# Nanobody variants against a CopG family regulator

The target was a CopG family transcriptional regulator from Streptomyces.

Target sequence: MPKLVLIPSDGPSEQQLAEIEAGVRASVITDFLKARSRGDSLAQLEAEYLAAQIDRSTPDGPRLSDELDALRQSTAA

Starting nanobody, numbered sequentially along the chain: EVQLLESGGGEVQPGGSLRLSCAASGFNLGLSYMSWYRQAPGKQREWVSVIIILGNTAYAESVKGRFTISRDNAKNTLYLQMSSLRAEDTAVYYCARIRRSRDGAIVASWGQGTLVTVKP

A model of the two together, with the target as the first chain:
Amino acid sequence: MPKLVLIPSDGPSEQQLAEIEAGVRASVITDFLKARSRGDSLAQLEAEYLAAQIDRSTPDGPRLSDELDALRQSTAA
Amino acid sequence: EVQLLESGGGEVQPGGSLRLSCAASGFNLGLSYMSWYRQAPGKQREWVSVIIILGNTAYAESVKGRFTISRDNAKNTLYLQMSSLRAEDTAVYYCARIRRSRDGAIVASWGQGTLVTVKP
């Protein structure tokens, strides 16, 4: 008989996690670009700090900090 | 040394509301994937909601629009605001810390649980 063994049968699906994770990453990128376009150096640093926190929470995935670094170096052609 | 302590459970009538709290220690809740699970008597524990860094959330379909997960990083505390409660919401509710990896997500830590009873 099933009992008190507490193994979750469901969690958030990988798709649900990927969707909310993509939303967070997109939000950080958007905030970074908006801060850059208005010359807001403090807001840029805040976006970079949040990217580092996100990278720490998902250590195996693509690094958002690297994406922001690439964007920072990028200028209008 | 990670500890999760749920509180706020109790008895409510159908349609009622409760707010559950989960006080965390031994880690930074705001940098973690945090989740609520619940277990009704005789059933498997089921996922309810998750909140990730920066506050993005997901919910089980059965609770969407009725439950809201949130947190207060200054108090290192996770919340579940429950409204429009129904008899099927009766369960022990557990706070959980999630470890996310490329291969998936697992529960790294569980709280002791807090009982929510929705009575007729």

All structures and binding outcomes described here were computed, not measured.

## 1. Y33V

The first mutation replaced the binder's Y33, in CDR1, with valine. The tyrosine lay against target L17, E21 and T58 and hydrogen-bonded to E21. With Y33V in place, the nanobody was predicted to bind far worse than the starting design, which remained the current lead. No reliable bound arrangement emerged, probably because valine has neither the ring's reach nor a hydroxyl for the glutamate.

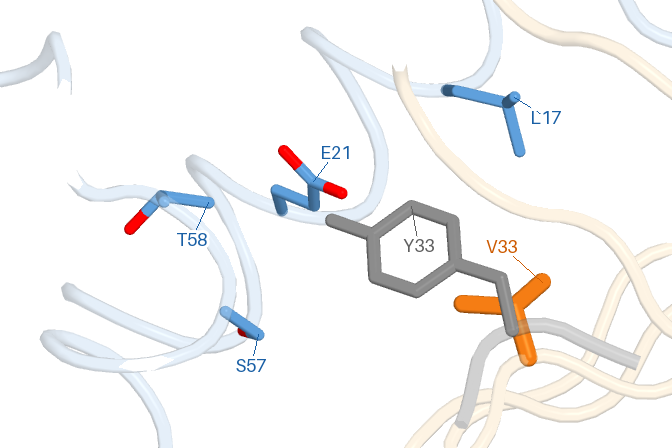
Y33V beside target L17, E21, S57 and T58, with the old side chain gray, the new one orange and target residues blue. In every panel, a dashed line is a polar contact in that particular model; only those that persist from model to model count as bonds in the text.

## 2. R100Y

Tyrosine replaced binder R100, a CDR3 residue that formed salt bridges with target E14 and E21 and leaned on L17. Predicted engagement of the target waned sharply, and the variant could not be placed with confidence. Tyrosine can donate a hydrogen bond, but it lacks the positive charge that these glutamates likely favored.

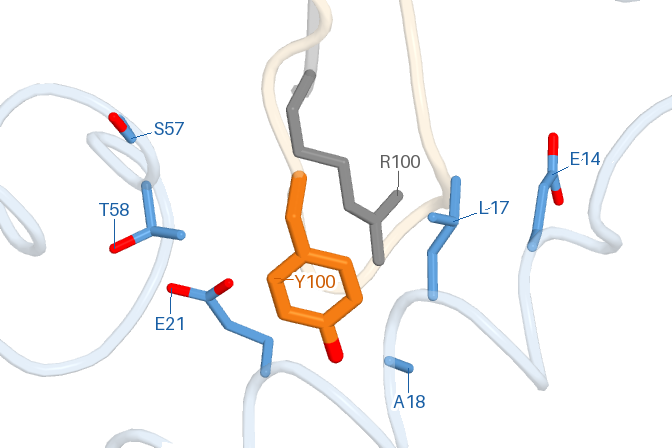
R100Y among target E14, L17, A18, E21, S57 and T58.

## 3. I52R

In CDR2, binder I52 nestled against target I20, E21 and V24. With arginine in its place, modelled binding fell steeply, leaving no well-defined complex. Although target E21 offered an opposite charge, a long, charged side chain probably fitted poorly against the hydrophobic I20 and V24.

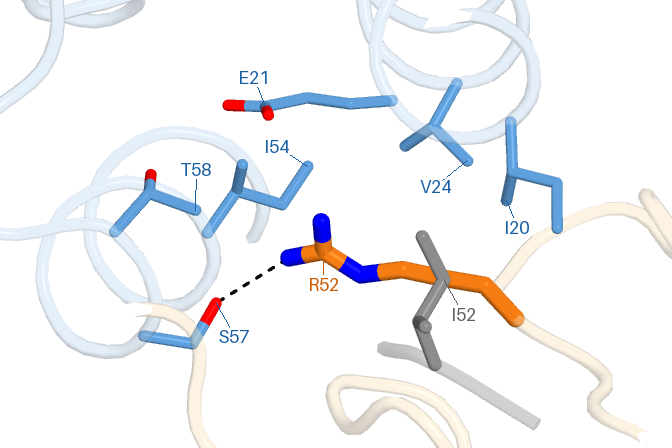
I52R near target I20, E21, V24 and I54.

## 4. R100E

This mutation reversed the charge of binder R100, the partner of target E14 and E21. All told, the variant was expected to bind far more weakly. Its position on the target was uncertain, but an acid placed between acids would plausibly turn attraction into repulsion.

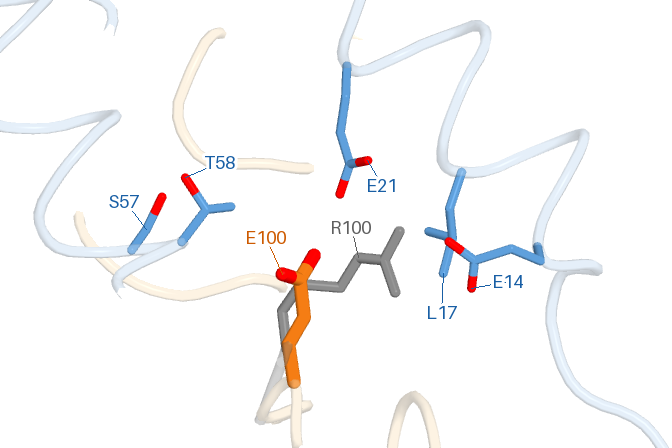
R100E laid onto the earlier design's pose, near target E14, L17 and E21.

## 5. A58G

Glycine replaced binder A58, in CDR2, which rested on target I20. The nanobody was predicted to bind worse, and no dependable binding geometry was found. Removing the methyl group may have cost a small hydrophobic contact, loosened the backbone, or both.

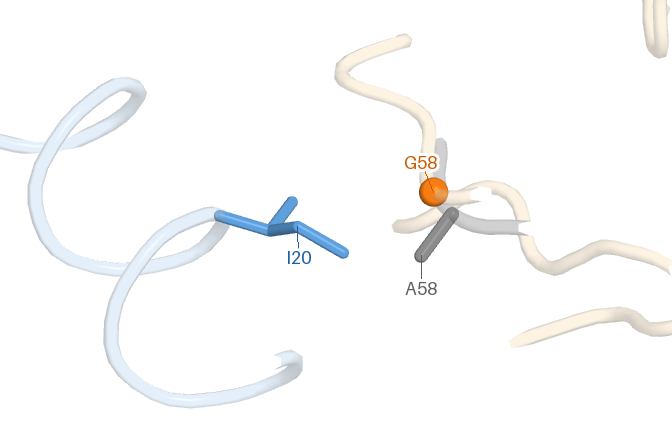
A58G next to target I20.

## 6. R100L

Binder R100, which touched target L17 as well as pairing with E14 and E21, became leucine. Computed engagement dropped greatly, with no convincing placement on the target. Leucine could in principle suit target L17, but it cannot form salt bridges. Aromatic, acidic and aliphatic replacements had now fared alike, suggesting that this position needed arginine's charge and reach.

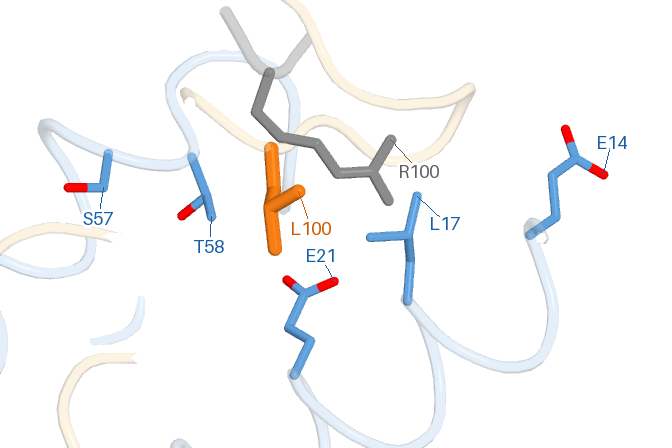
R100L near target E14, L17 and E21.

## 7. L31T

Binder L31, in CDR1, lay against target Q53. With threonine in its place, predicted binding stayed about level, so the starting design was still the current lead. T31 only grazed target Q53 and S57, which suggested that the leucine's closer contact had contributed little.

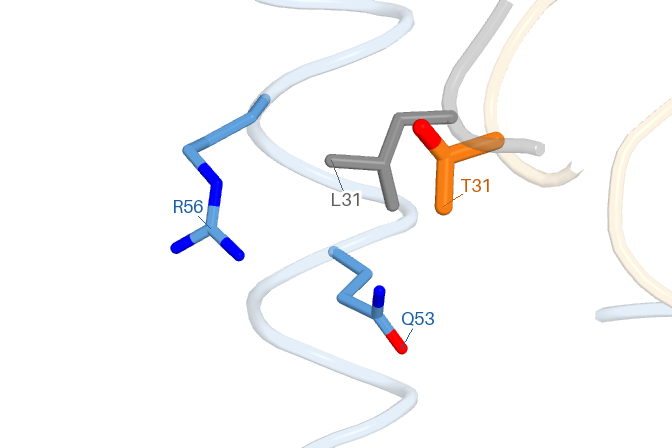
L31T beside target Q53 and R56.

## 8. N56Y

Tyrosine replaced binder N56, a CDR2 residue that touched target I20 and V24 and hydrogen-bonded to the I20 backbone. Overall, the variant was predicted to bind more strongly, and it became the current lead.

Y56 lay across target I20, G23 and V24, with hydrogen bonds to the G23 backbone and to S27. A glycine leaves room on a helix surface, and the ring likely filled that room while carrying its hydroxyl to polar partners farther along.

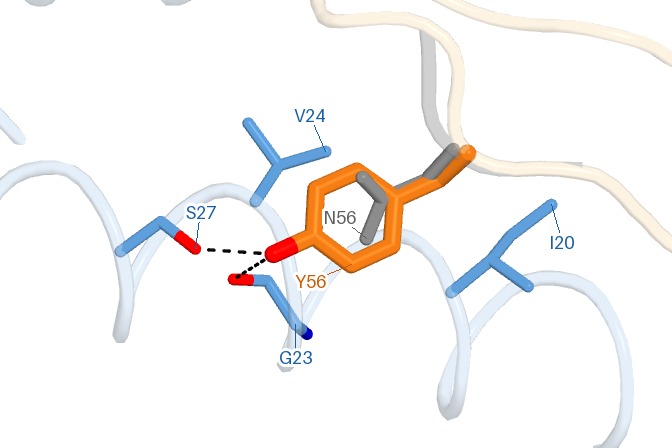
N56Y alongside target I20, G23, V24 and S27.

## 9. T57S

Binder T57, in CDR2, made only glancing contact with target I20. With serine there, the nanobody was expected to bind better, and T57S was carried forward. The serine touched I20 just as lightly, so the contacts did not explain the gain.

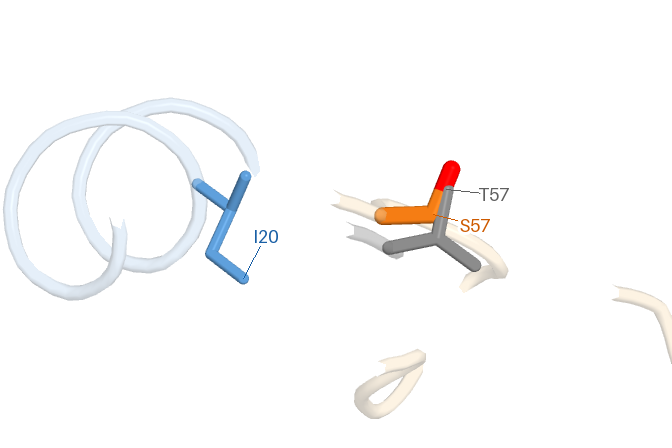
T57S near target I20.

## 10. A58S, D103G and A105I

Three binder mutations came together: A58S in CDR2, and D103G and A105I in CDR3. In the current lead, A58 skimmed target Q16 and I20, D103 skimmed E14, and A105 skimmed E14 and L17. Predicted engagement intensified, and all three were kept.

Binder S58 hydrogen-bonded to target Q16, I105 reached target L6 and L17, and G103 remained marginal to target E14. Elsewhere, binder R100 settled against target E21 and the binder's G104 backbone bonded to target E14, while binder Y33 and L54 lost their packing with target L17 and V24, respectively. Added hydrophobic bulk, removal of an acid near E14 or new hydrogen bonds could have helped, but this variant could not separate them.

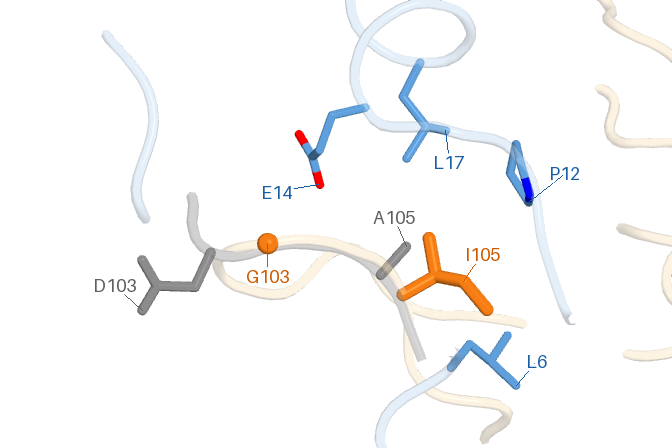
A105I and D103G with target L6, P12, E14 and L17.

## 11. Y56R, S57K and R100P

This variant combined binder mutations Y56R, S57K and R100P. Y56 had covered the target helix from I20 to S27, binder S57 had brushed target I20, and R100 had bridged target E14 and E21 while touching L17 and T58. With these in place, modelled binding fell drastically, and no trustworthy complex remained. Losing R100 might have sufficed, given the earlier replacements, although the lost ring, the new CDR2 charges or proline's rigidity could also have mattered.

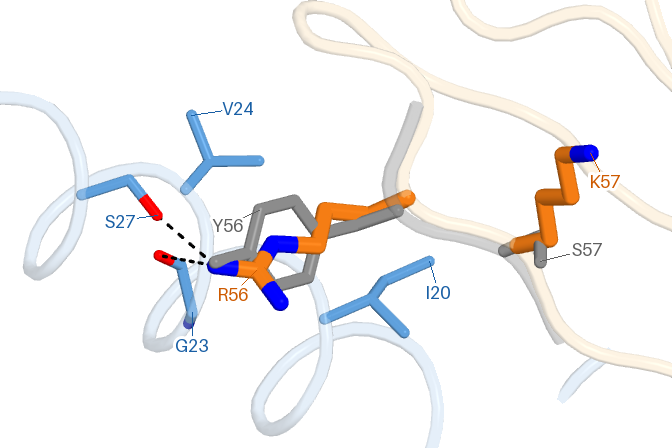
Y56R and S57K by target I20, G23, V24 and S27.

## 12. I52F, S58A and R100I

Here the binder received I52F, S58A and R100I. I52 had contacted target I20, E21 and V24, S58 had bonded to target Q16, and R100 had paired with target E14 and E21. Taken together, the mutations were predicted to make binding far weaker, and none was kept.

F52 met target L17 and I20, while A58 scarcely reached target Q16 and I20. I100 touched target T58 and made a backbone-to-backbone hydrogen bond with target S57. The salt bridges were gone, as were the hydrogen bonds from binder Y33 to target E21 and binder Y37 to the target's D10 backbone. New contacts, such as binder L31 with target Y49, evidently did not compensate. The missing arginine was a likely cause, though not an isolated one.

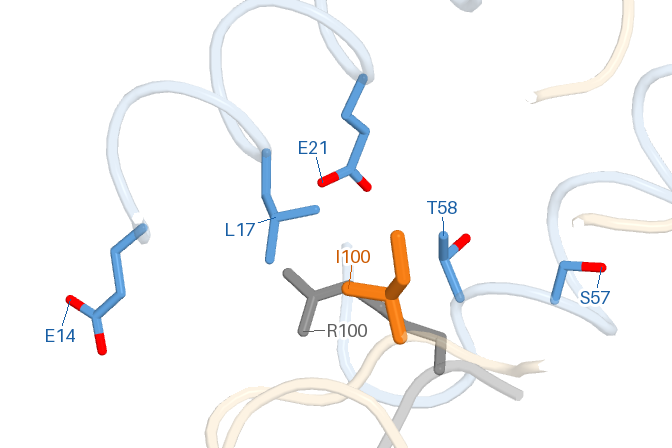
R100I amid target E14, L17, E21, S57 and T58.

## 13. S58A

Binder S58, hydrogen-bonded to target Q16, was now returned to alanine on its own. The nanobody was predicted to bind about equally well, and the current lead kept serine. A58 still rested against Q16, so the hydrogen bond seemed dispensable. By inference, the gain in variant 10 owed more to D103G, A105I or both.

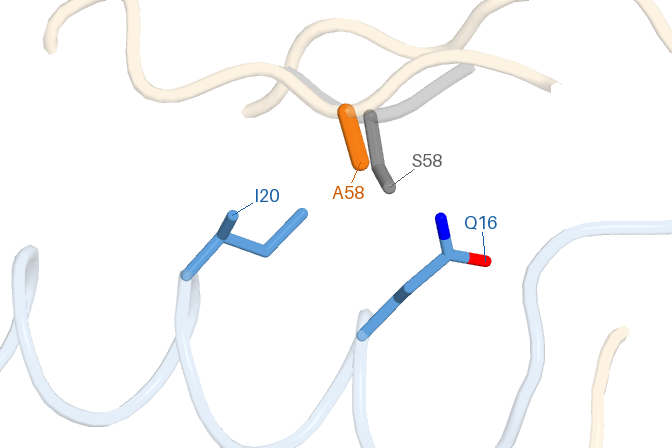
S58A beside target Q16 and I20.

## 14. I53F

Phenylalanine replaced binder I53, a CDR2 residue in contact with target V24 and I54. Computed engagement strengthened, making this variant the current lead.

F53 retained those partners and added target L50, Q53 and S57. Nearby, binder L54, Y56 and S58 gained packing with target L50, S27 and I20, respectively. The larger ring probably filled the space between the target's helices more completely than isoleucine had.

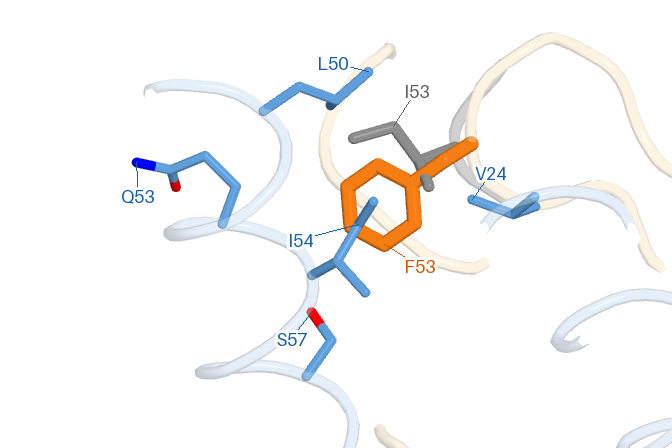
I53F among target V24, L50, Q53, I54 and S57.

## 15. G104R

Binder G104, in CDR3, hydrogen-bonded through its backbone to target E14. With arginine in its place, predicted binding held roughly steady, and the mutation was not adopted. R104 found no lasting partner, and binder Y56 lost its packing with target S27. A positive charge near an acidic patch apparently offered little unless it was positioned to pair.

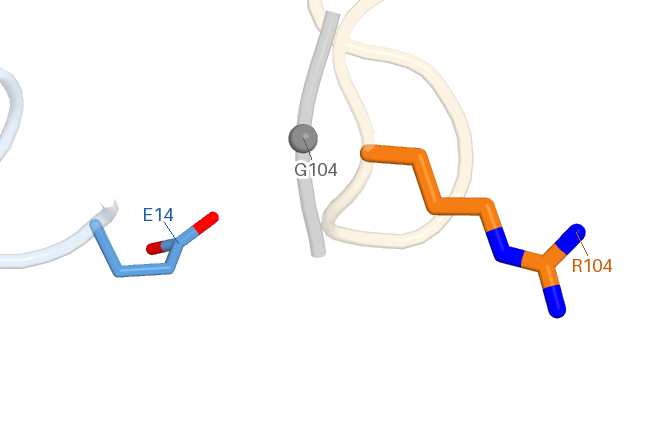
G104R near target E14.

## 16. R102D

Aspartate replaced binder R102, a CDR3 residue that lay against target D60 in a salt bridge. On balance, the variant was expected to bind much the same, and the current lead kept arginine.

D102 sat close to the like-charged D60. The binder also lost its G104 backbone bond to target E14, along with the packing of Y56 on target S27 and of R100 on target E21. These contacts did not explain the tolerance, although D60 lay in a target loop, where movement and water might soften charge effects.

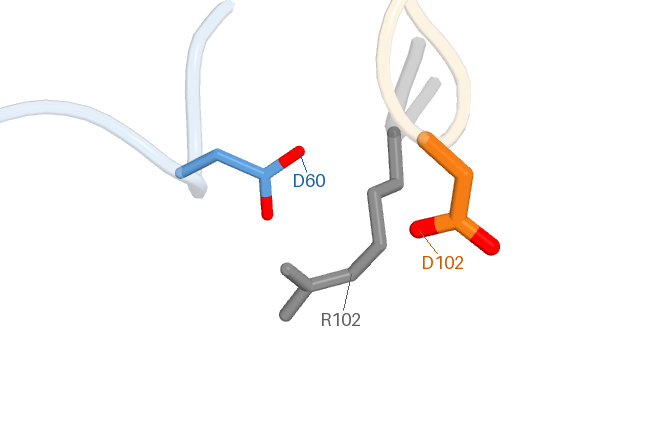
R102D next to target D60.

## The resulting design and what the target favored

The best design was variant 14, which carried I53F, N56Y, T57S, A58S, D103G and A105I. It was predicted to bind far better than the start, with a confidently modelled interface.

Final nanobody: EVQLLESGGGEVQPGGSLRLSCAASGFNLGLSYMSWYRQAPGKQREWVSVIIFLGYSSYAESVKGRFTISRDNAKNTLYLQMSSLRAEDTAVYYCARIRRSRGGIIVASWGQGTLVTVKP

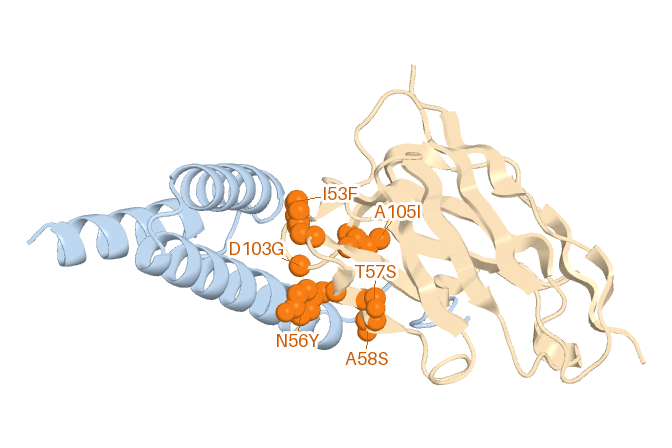
The whole final complex, with the target pale blue, the binder pale orange and side chains that differ from the start as orange spheres.

The predictions favored a binder that met the target's acidic patch with arginine at position 100, pairing with E14 and E21, and tyrosine at 33, bonding to E21. Against the target's hydrophobic helix faces, they favored isoleucine at binder position 52, phenylalanine at 53 reaching from target V24 to L50 and I54, and tyrosine at 56 lying over target G23. Serine was preferred to threonine at binder position 57 for unclear reasons, and either serine or alanine served at 58. Binder G103 and I105 were supported only as part of a combined change.

Binder positions 31, 102 and 104 tolerated the replacements tried, so not every visible contact carried weight. The changes to avoid, according to the predictions, were replacing the binder's R100, shrinking Y33 to valine, putting arginine at 52 and stripping position 58 down to glycine.